The target is small ribosomal subunit protein uS15 from Dehalococcoides mccartyi.

Target sequence: MDKQEKSLIINEFKKSENDTGSTEVQVALLTARIHQLTTHMIANKHDFHTKRSLLTLVGRRRRLLSYMRNNNGAGYQELIANLGLRK

Starting nanobody (VHH), numbered sequentially along the chain: EVQLVESGGGLVQPGGSLRLSCAASGFVFYIFDMSWVRQAPGKGLEWIGRIDTGDNTYYNPSLKSLVTISRDNSKNTLYLQMNSLRAEDTATYYCARGSFTGGSFAYWGQGTTVTVSS

Backbone model:
């Protein structure tokens, strides 16, 4: 994920002008990284280092989303709708 | 700024085919679901379908046999292929970012007009 993509994600999901690390920003950044690793895995099915990294990121995103659901249900619903992370 | 620009509309004969494009900019295209909707003159919005970030597609059952949605993340472009067009398919076609929620989307294009002559 390049610097311009990262900036676009941070700017869209930040909760304030100086916010670069909110839960929403972290989930969005993880979603982009997960997509990039998934795309790499399609092209390189035997890259077990990338597979391990992908599983780690998916687990981290799941934990952040669970935290949001328990502490900010409205924010959770908005975030999963924006990112297409249904269920 | 989020921009969605539809193109490829025009006049087509009944039974014809047409491919619409939606060029996206100002956001990271590949992390969002994308949708197509249409509005016939004097009518309400009609959902056509959606494509998610894993390229799974979901269609309005009444249109499923006529349309195919695809995306090209390397070109930041969403596509709608339409076949066997009929006069009732005359409408303005919009791309939108996100999934259908409560009958609306936060970000829409300006639309491209398709006219099927009768």
């Amino acid at each position: 994920m390049d610097k311009q993509e990262k900036s676009l994600i941070i700017n869209e999901f930040k909760k304030s002008e100086n916010d670069t690390g909110s839960t929403e920003v972290q989930v969005a950044l993880l979603t982009a990284r997960i997509h990039q690793l998934t795309t790499h895995m399609i092209a390189n099915k035997h890259d077990f280092h990338t597979k391990r990294s992908l599983l780690t990121l998916v687990g981290r995103r799941r934990r952040l989303l669970s935290y949001m659901r328990n502490n900010n249900g409205a924010g959770y619903q908005e975030l999963i709708a924006n990112l297409g992370l249904r269920k | 700024e989020v921009q969605l620009v539809e193109s490829g509309g025009g006049l087509v004969q009944p039974g014809g085919s047409l491919r619409l494009s939606c060029a996206a900019s100002g956001f990271v295209f590949y992390i969002f679901d994308m949708s197509w909707v249409r509005q016939a003159p004097g009518k309400g919005l009609e959902w056509i379908g959606r494509i998610d970030t894993g390229d799974n597609t979901y269609y309005n059952p009444s249109l499923k046999s006529l349309v195919t949605i695809s995306r090209d993340n390397s070109k930041n472009t969403l596509y709608l292929q339409m076949n066997s067009l009929r006069a009732e398919d005359t409408a303005t076609y919009y791309c939108a970012r996100g999934s259908f929620t409560g009958g609306s989307f936060a970000y829409w294009g300006q639309g491209t007009t398709v006219t099927v002559s009768s």

All structures and outcomes described here are predictions from a structural model, plausible but not verified by experiment.

The first mutant changes Tyr30 to Leu in CDR1 and Arg97 to Lys in CDR3, and is strongly disfavored by the calculation. In the starting design, Tyr30 hydrogen-bonds to target Glu5 and Gln36 and lies against Ala32 and His35, while Arg97 forms a salt bridge with target Glu12. The mutant cannot be placed reliably. Leucine lacks the hydroxyl and lysine shortens the charged side chain, so either could be responsible.

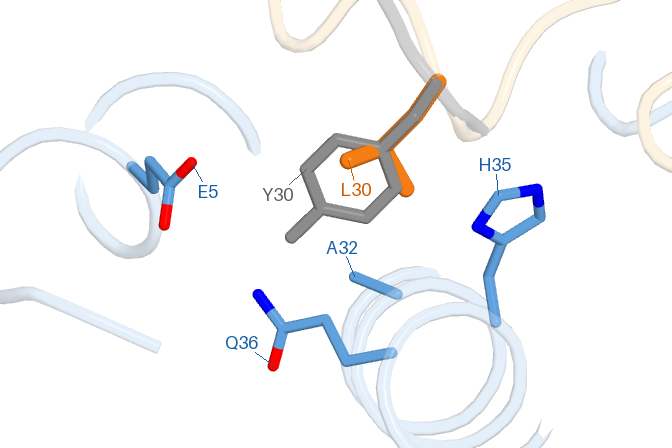
Tyr30 to Leu beside target Glu5, Ala32, His35 and Gln36, with the old side chain gray, the new one orange and target residues blue. Only one of the repeated predictions is pictured each time, with dashes for its possible hydrogen bonds; the text follows the consensus of the predictions, so the two can differ.

Asp33 to Ala in CDR1, with Asn56 to Ser in CDR2, is far superior to the starting design by the score. Asp33 only grazes target Leu83 and Gly84, whereas Ala33 makes a backbone-to-backbone hydrogen bond with target Asn82. Binder Asp52 also meets target Gly84, and binder Ser99 bonds to the backbone of target Ala81. Position 56 has no stable contact either way. A small, neutral residue at 33 may let the backbones approach, although the mutations are not separated. Both enter the current lead.

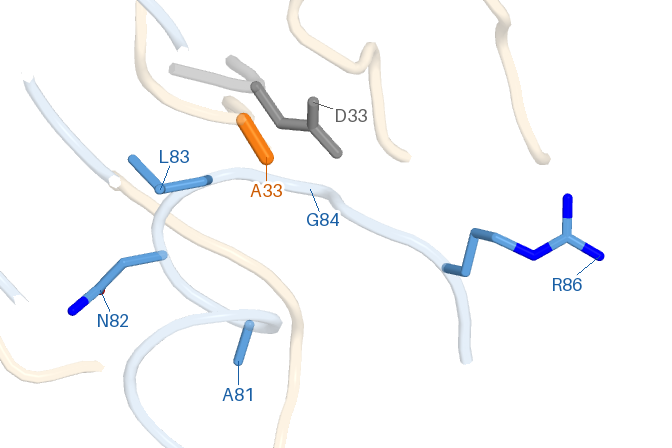
Asp33 to Ala, with target Ala81 through Gly84 and Arg86.

Combining Ala33 to Asp with Ser99 to Asp and Thr101 to Asp in CDR3 gives a far inferior design by the score. Asp99 gains a salt bridge to target Arg86, but the hydrogen bonds to target Ala81 and Asn82 disappear, and Asp101 finds no partner. One ion pair apparently cannot repay the lost backbone pairing.

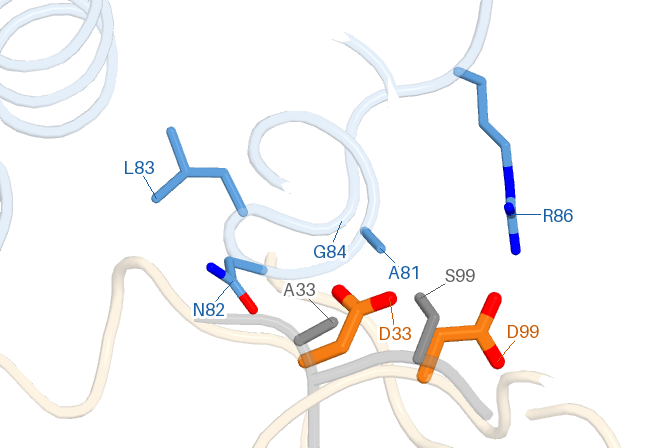
Ala33 to Asp and Ser99 to Asp near target Ala81, Asn82, Gly84 and Arg86.

Ala33 to Asp together with Ser99 to Ala is disfavored by the calculation. Asp33 again rests on target Gly84 instead of bonding to Asn82, and Ala99 keeps only a marginal contact with target Ala81. The recurring loss suggests that aspartate at 33 suits this stretch of backbone poorly.

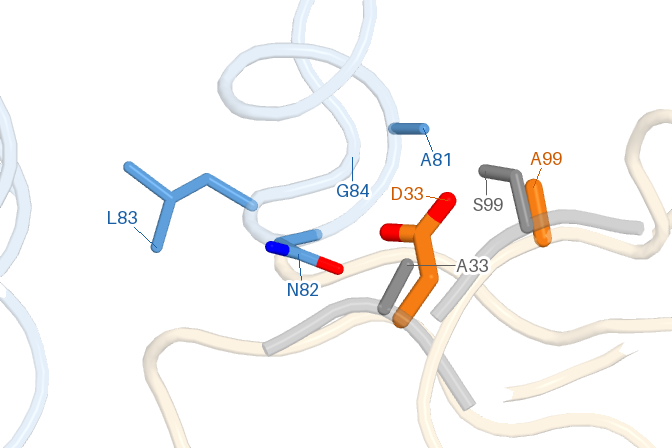
Ala33 to Asp and Ser99 to Ala alongside target Ala81 through Gly84.

With Ile31 to Leu and Phe32 to Ser in CDR1, the design is markedly inferior by the score. In the current lead, Ile31 sits among target Ile9, Phe13, Thr31, Ala32 and Leu83, and Phe32 covers target Glu12, Phe13 and Asn82. No dependable complex emerges for the mutant. Altered branching and the loss of a ring probably leave this largely nonpolar surface poorly filled.

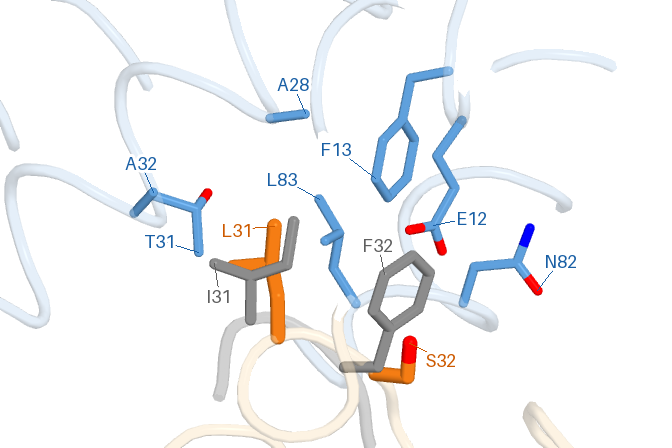
Ile31 to Leu and Phe32 to Ser among target Glu12, Phe13, Thr31, Ala32 and Leu83.

The next mutant, Ala33 to Leu plus Arg97 to His, is heavily disfavored by the calculation. Its position on the target is uncertain, so its contacts cannot be read. Histidine is shorter than arginine and mostly neutral, making the salt bridge to target Glu12 unlikely, and leucine adds bulk near target Asn82.

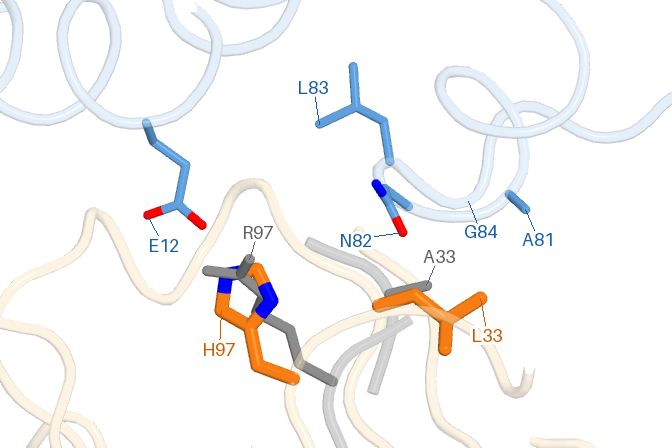
Ala33 to Leu and Arg97 to His, with target Glu12 and Ala81 through Gly84.

Tyr30 to Leu paired with Ala33 to Leu is far inferior to the current lead by the score. Leu33 keeps the backbone bond to target Asn82 and touches Gly84, which binder Asp52 no longer reaches. Leu30 retains only target His35, giving up both hydrogen bonds. That loss is the more evident explanation, though Leu33 may contribute.

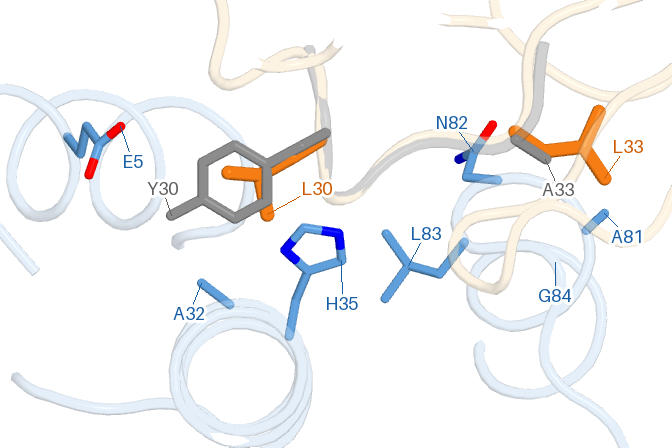
Tyr30 to Leu and Ala33 to Leu near target Glu5, His35, Asn82 and Gly84.

When Tyr30 to Leu, Ile31 to Leu and Thr101 to Val are combined, the calculation strongly disfavors the result. The model settles on no trustworthy arrangement. Since Thr101 has no lasting contact to lose, the likelier cause is the disturbance of two adjacent CDR1 anchors on the target's helices.

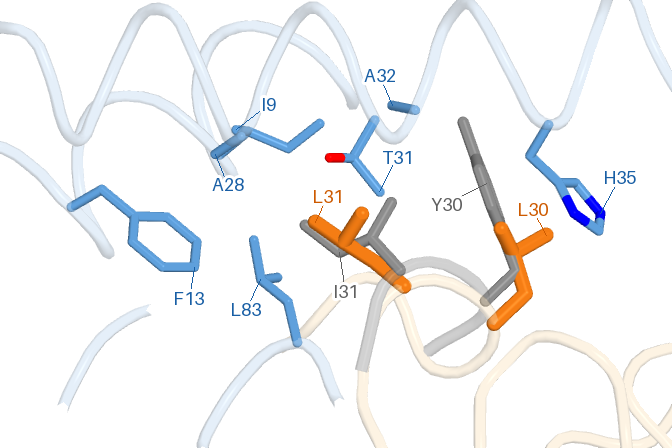
Ile31 to Leu and Tyr30 to Leu among target Ile9, Phe13, Ala32, His35 and Leu83.

Tyr30 to Phe with Thr101 to Ser is inferior by the score. Phe30 preserves the ring contacts with target Ala32 and His35 but cannot hydrogen-bond to Glu5 or Gln36. Position 101 remains unengaged, which points to a role for the tyrosine hydroxyl itself.

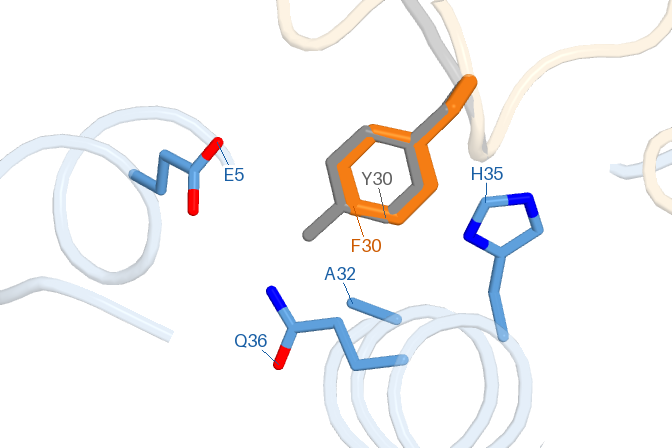
Tyr30 to Phe beside target Glu5, Ala32, His35 and Gln36.

Two CDR3 mutations, Phe100 to Tyr and Thr101 to Gly, are together favored by the calculation. Neither old residue holds a stable contact. Tyr100 now nestles among target Phe13, Glu24, Met68, Gly75, Glu78 and Leu79, hydrogen-bonding to Glu24, and the backbones of binder Gly101 and Gly102 bond to target Glu78. Binder Ser99 switches from target Ala81 to Asn82, and binder Thr53 bonds to the backbone of target Leu83. The hydroxyl plausibly secures the ring while glycine lets the loop turn. This mutant becomes the current lead.

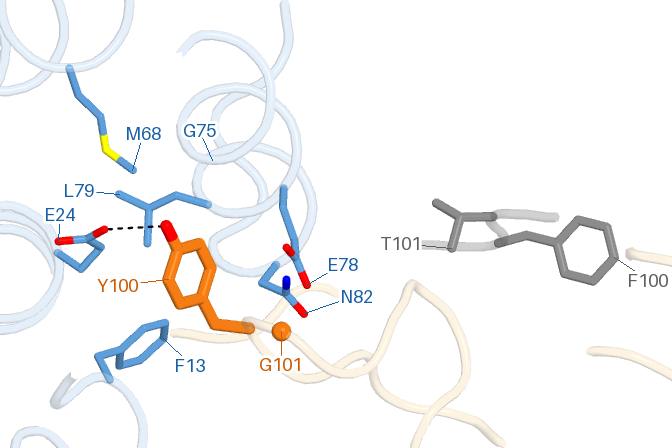
Phe100 to Tyr and Thr101 to Gly near target Phe13, Glu24, Met68 and Glu78, with the old binder overlaid on the new pose.

Changing Gly26 to Trp and Tyr30 to Gln in CDR1 leaves the design much inferior by the score. Trp26 merely brushes target Gln4 and Leu8, so its bulk adds little interface. Gln30, although polar, reproduces neither of tyrosine's hydrogen bonds and contacts only target His35, suggesting that reach and shape matter here.

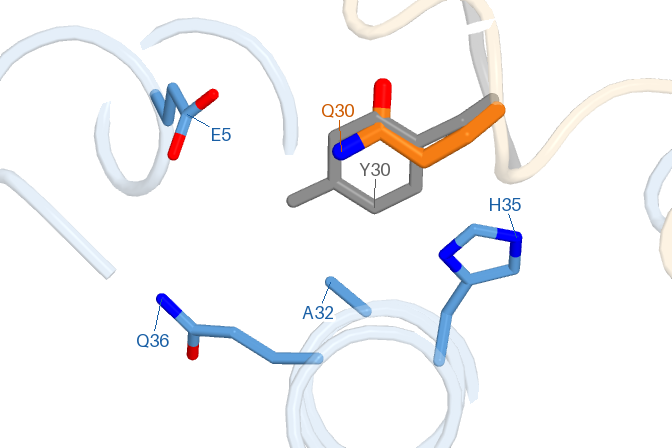
Tyr30 to Gln, with target Glu5, Ala32, His35 and Gln36.

The CDR3 mutant carrying Ser99 to Ala, Gly102 to Leu and Ser104 to Gly is superior by the score. Positions 99 and 102 keep their backbone bonds to target Asn82 and Glu78, respectively, and 104 remains without a steady partner. The only new contact is a hydrogen bond from binder Thr53 to the backbone of target Gly84, so the new side chains do not directly explain the gain. All three mutations pass into the current lead.

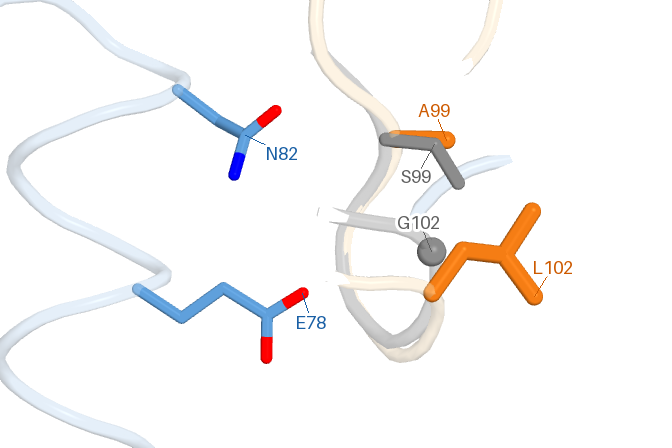
Ser99 to Ala and Gly102 to Leu next to target Glu78 and Asn82.

Ser56 to Asn with Ala99 to Gly is sharply disfavored by the calculation. Asn56 loses a faint contact with target Arg86, and Gly99 bonds to target Ala81 instead of Asn82. Binder Tyr100 shifts from target Phe13 toward Ile80 and Ala81, while binder Thr53 loses its bonds to target Leu83 and Gly84. Glycine's flexibility may allow CDR3 to slip out of register.

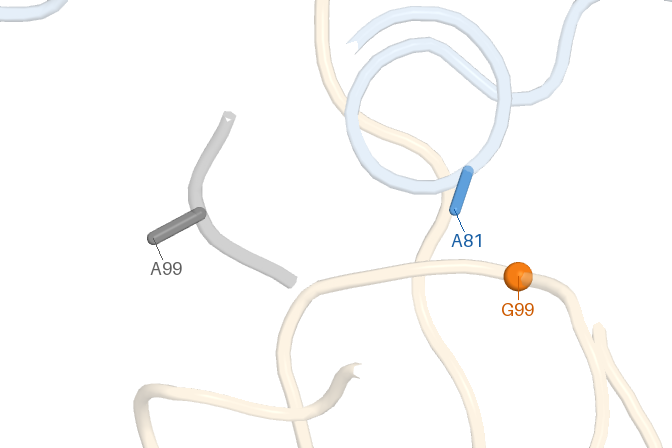
Ala99 to Gly beside target Ala81, with the old binder superimposed on the new pose.

A mutant with Tyr30 to Ser, Asp52 to Asn and Arg97 to Gly is far inferior by the score. It alters all three CDRs and yields no reliable binding geometry. Serine removes the ring that lies on target Ala32 and His35, glycine cannot pair with target Glu12, and asparagine changes the residue facing target Gly84. Their separate costs are unknown.

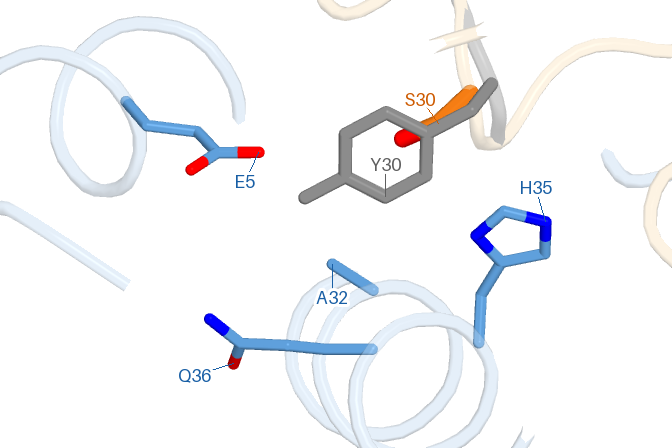
Tyr30 to Ser near target Glu5, Ala32, His35 and Gln36.

Tyr100 to Ile and Gly101 to Tyr produce a design that the calculation disfavors. Ile100 still touches target Phe13, Glu78 and Leu79, but loses Met68, Gly75 and the hydrogen bond to Glu24. Tyr101 keeps the backbone bond to target Glu78, contacts Phe13 and Lys15, and bonds to the backbone of Phe13. These additions apparently do not offset a less completely filled pocket.

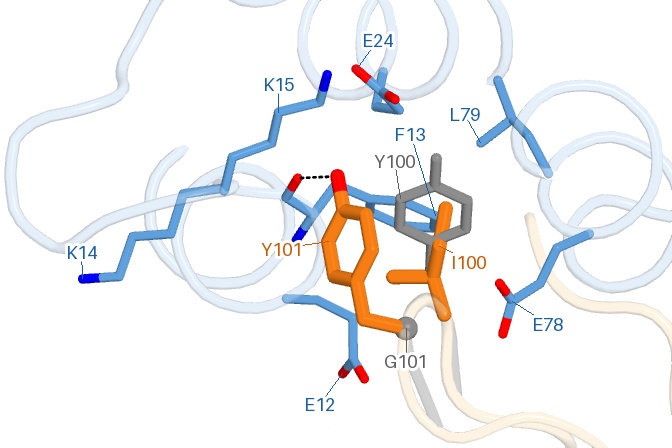
Tyr100 to Ile and Gly101 to Tyr among target Phe13, Lys15, Glu24, Glu78 and Leu79.

Together, Gly26 to Met, Ala99 to Asn and Tyr100 to Val are greatly inferior by the score. Met26 hardly reaches target Leu8, Asn99 moves to target Ala81, and Val100 has no stable contact. Binder Gly101 and Leu102 also lose their bonds to target Glu78, consistent with CDR3 coming unseated.

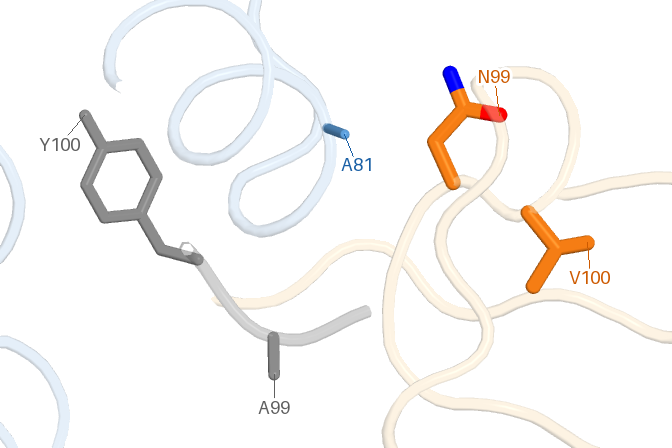
Tyr100 to Val and Ala99 to Asn with target Ala81, the old binder overlaid on the new pose.

For Arg97 to Lys with Tyr100 to Lys, the calculation strongly disfavors the mutant. Lys97 maintains the salt bridge to target Glu12. Lys100, however, fails to engage the pocket despite the acidic residues there, and the bonds from binder Gly103 to target Glu78 and binder Thr53 to target Gly84 are lost. The missing tyrosine therefore seems the larger problem.

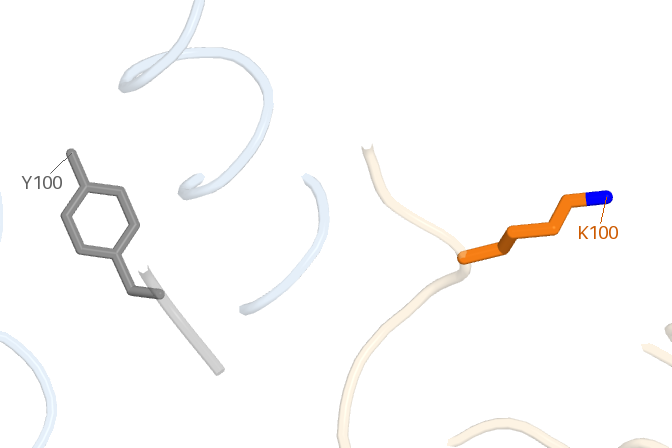
Tyr100 to Lys, with the old binder superimposed on the new pose and no target residue near enough to draw.

Ser56 to Asn plus Gly101 to Tyr is inferior to the current lead by the score. Tyr101 lies along target Phe13, Lys14 and Lys15, and new hydrogen bonds appear, including one from binder Asn73 to target His35. Yet binder positions 101 to 103 all lose their backbone bonds to target Glu78, and Asn56 no longer grazes target Arg86. The grip on Glu78 may be worth more than the added contacts.

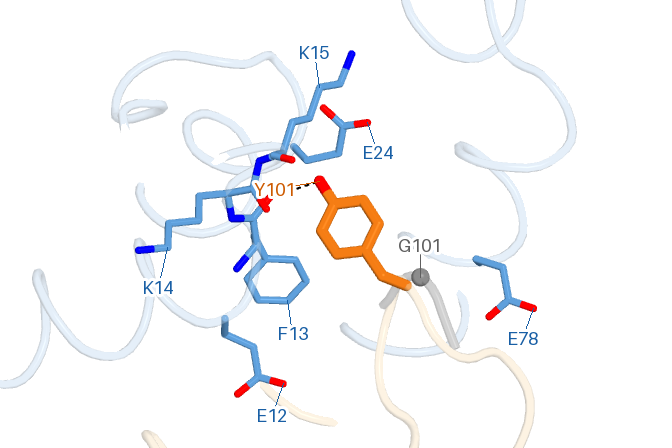
Gly101 to Tyr alongside target Phe13, Lys14, Lys15 and Glu78.

Tyr30 to Ser combined with Leu102 to Arg is disfavored by the calculation. Arg102 keeps the backbone bond to target Glu78, as glycine and leucine do. Ser30 only skims target His35 and makes no bond to Glu5 or Gln36, which probably accounts for the decline.

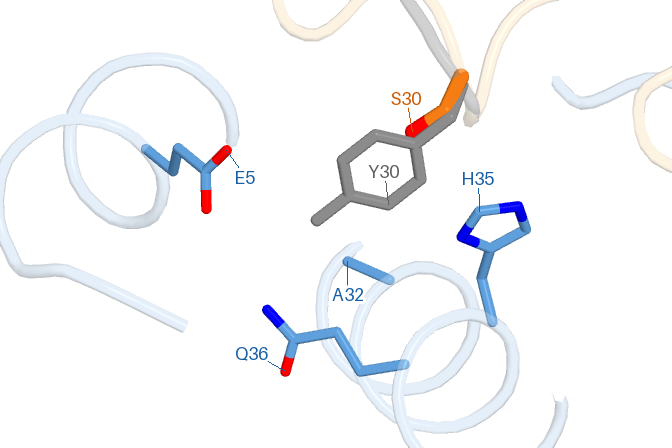
Tyr30 to Ser, shown with target Glu5, Ala32, His35 and Gln36.

The best design overall is far superior to the start by the score, and its interface is predicted with confidence. It carries Asp33 to Ala, Asn56 to Ser, Ser99 to Ala, Phe100 to Tyr, Thr101 to Gly, Gly102 to Leu and Ser104 to Gly.

Final sequence: EVQLVESGGGLVQPGGSLRLSCAASGFVFYIFAMSWVRQAPGKGLEWIGRIDTGDSTYYNPSLKSLVTISRDNSKNTLYLQMNSLRAEDTATYYCARGAYGLGGFAYWGQGTTVTVSS

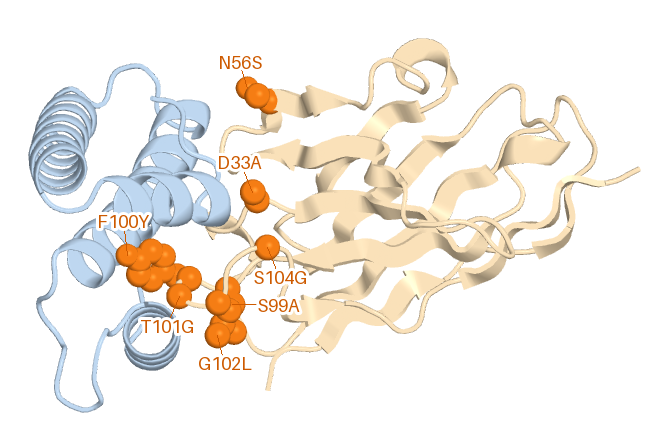
The whole final complex, with the target pale blue, the binder pale orange and side chains that differ from the start as orange spheres.

Against this target, the predictions favor a binder anchored by two tyrosines, each combining ring packing with hydrogen bonding. Tyr30 lies on target Ala32 and His35 and bonds to Glu5 and Gln36, while Tyr100 fills the pocket lined by target Phe13, Met68 and Leu79 and bonds to Glu24. Nonpolar Val28, Ile31 and Phe32 cover the patch around target Ile9 and Phe13, and a positive side chain at 97 pairs with target Glu12. In CDR2, Asp52, Thr53 and Tyr58 engage the target stretch from Leu83 to Arg86.

Much of the remaining interface runs through the binder's backbone. The predictions favor alanine at 33 and 99, where the main chain bonds to target Asn82, and glycine at 101, where residues 101 to 103 hold target Glu78. They disfavor designs that replace either tyrosine, disturb the Ile31 and Phe32 pair, or remove the charge at 97, as well as those with aspartate at 33, glycine, aspartate or asparagine at 99, or tyrosine at 101. Because every mutant carries several mutations, these preferences for individual positions remain inferences.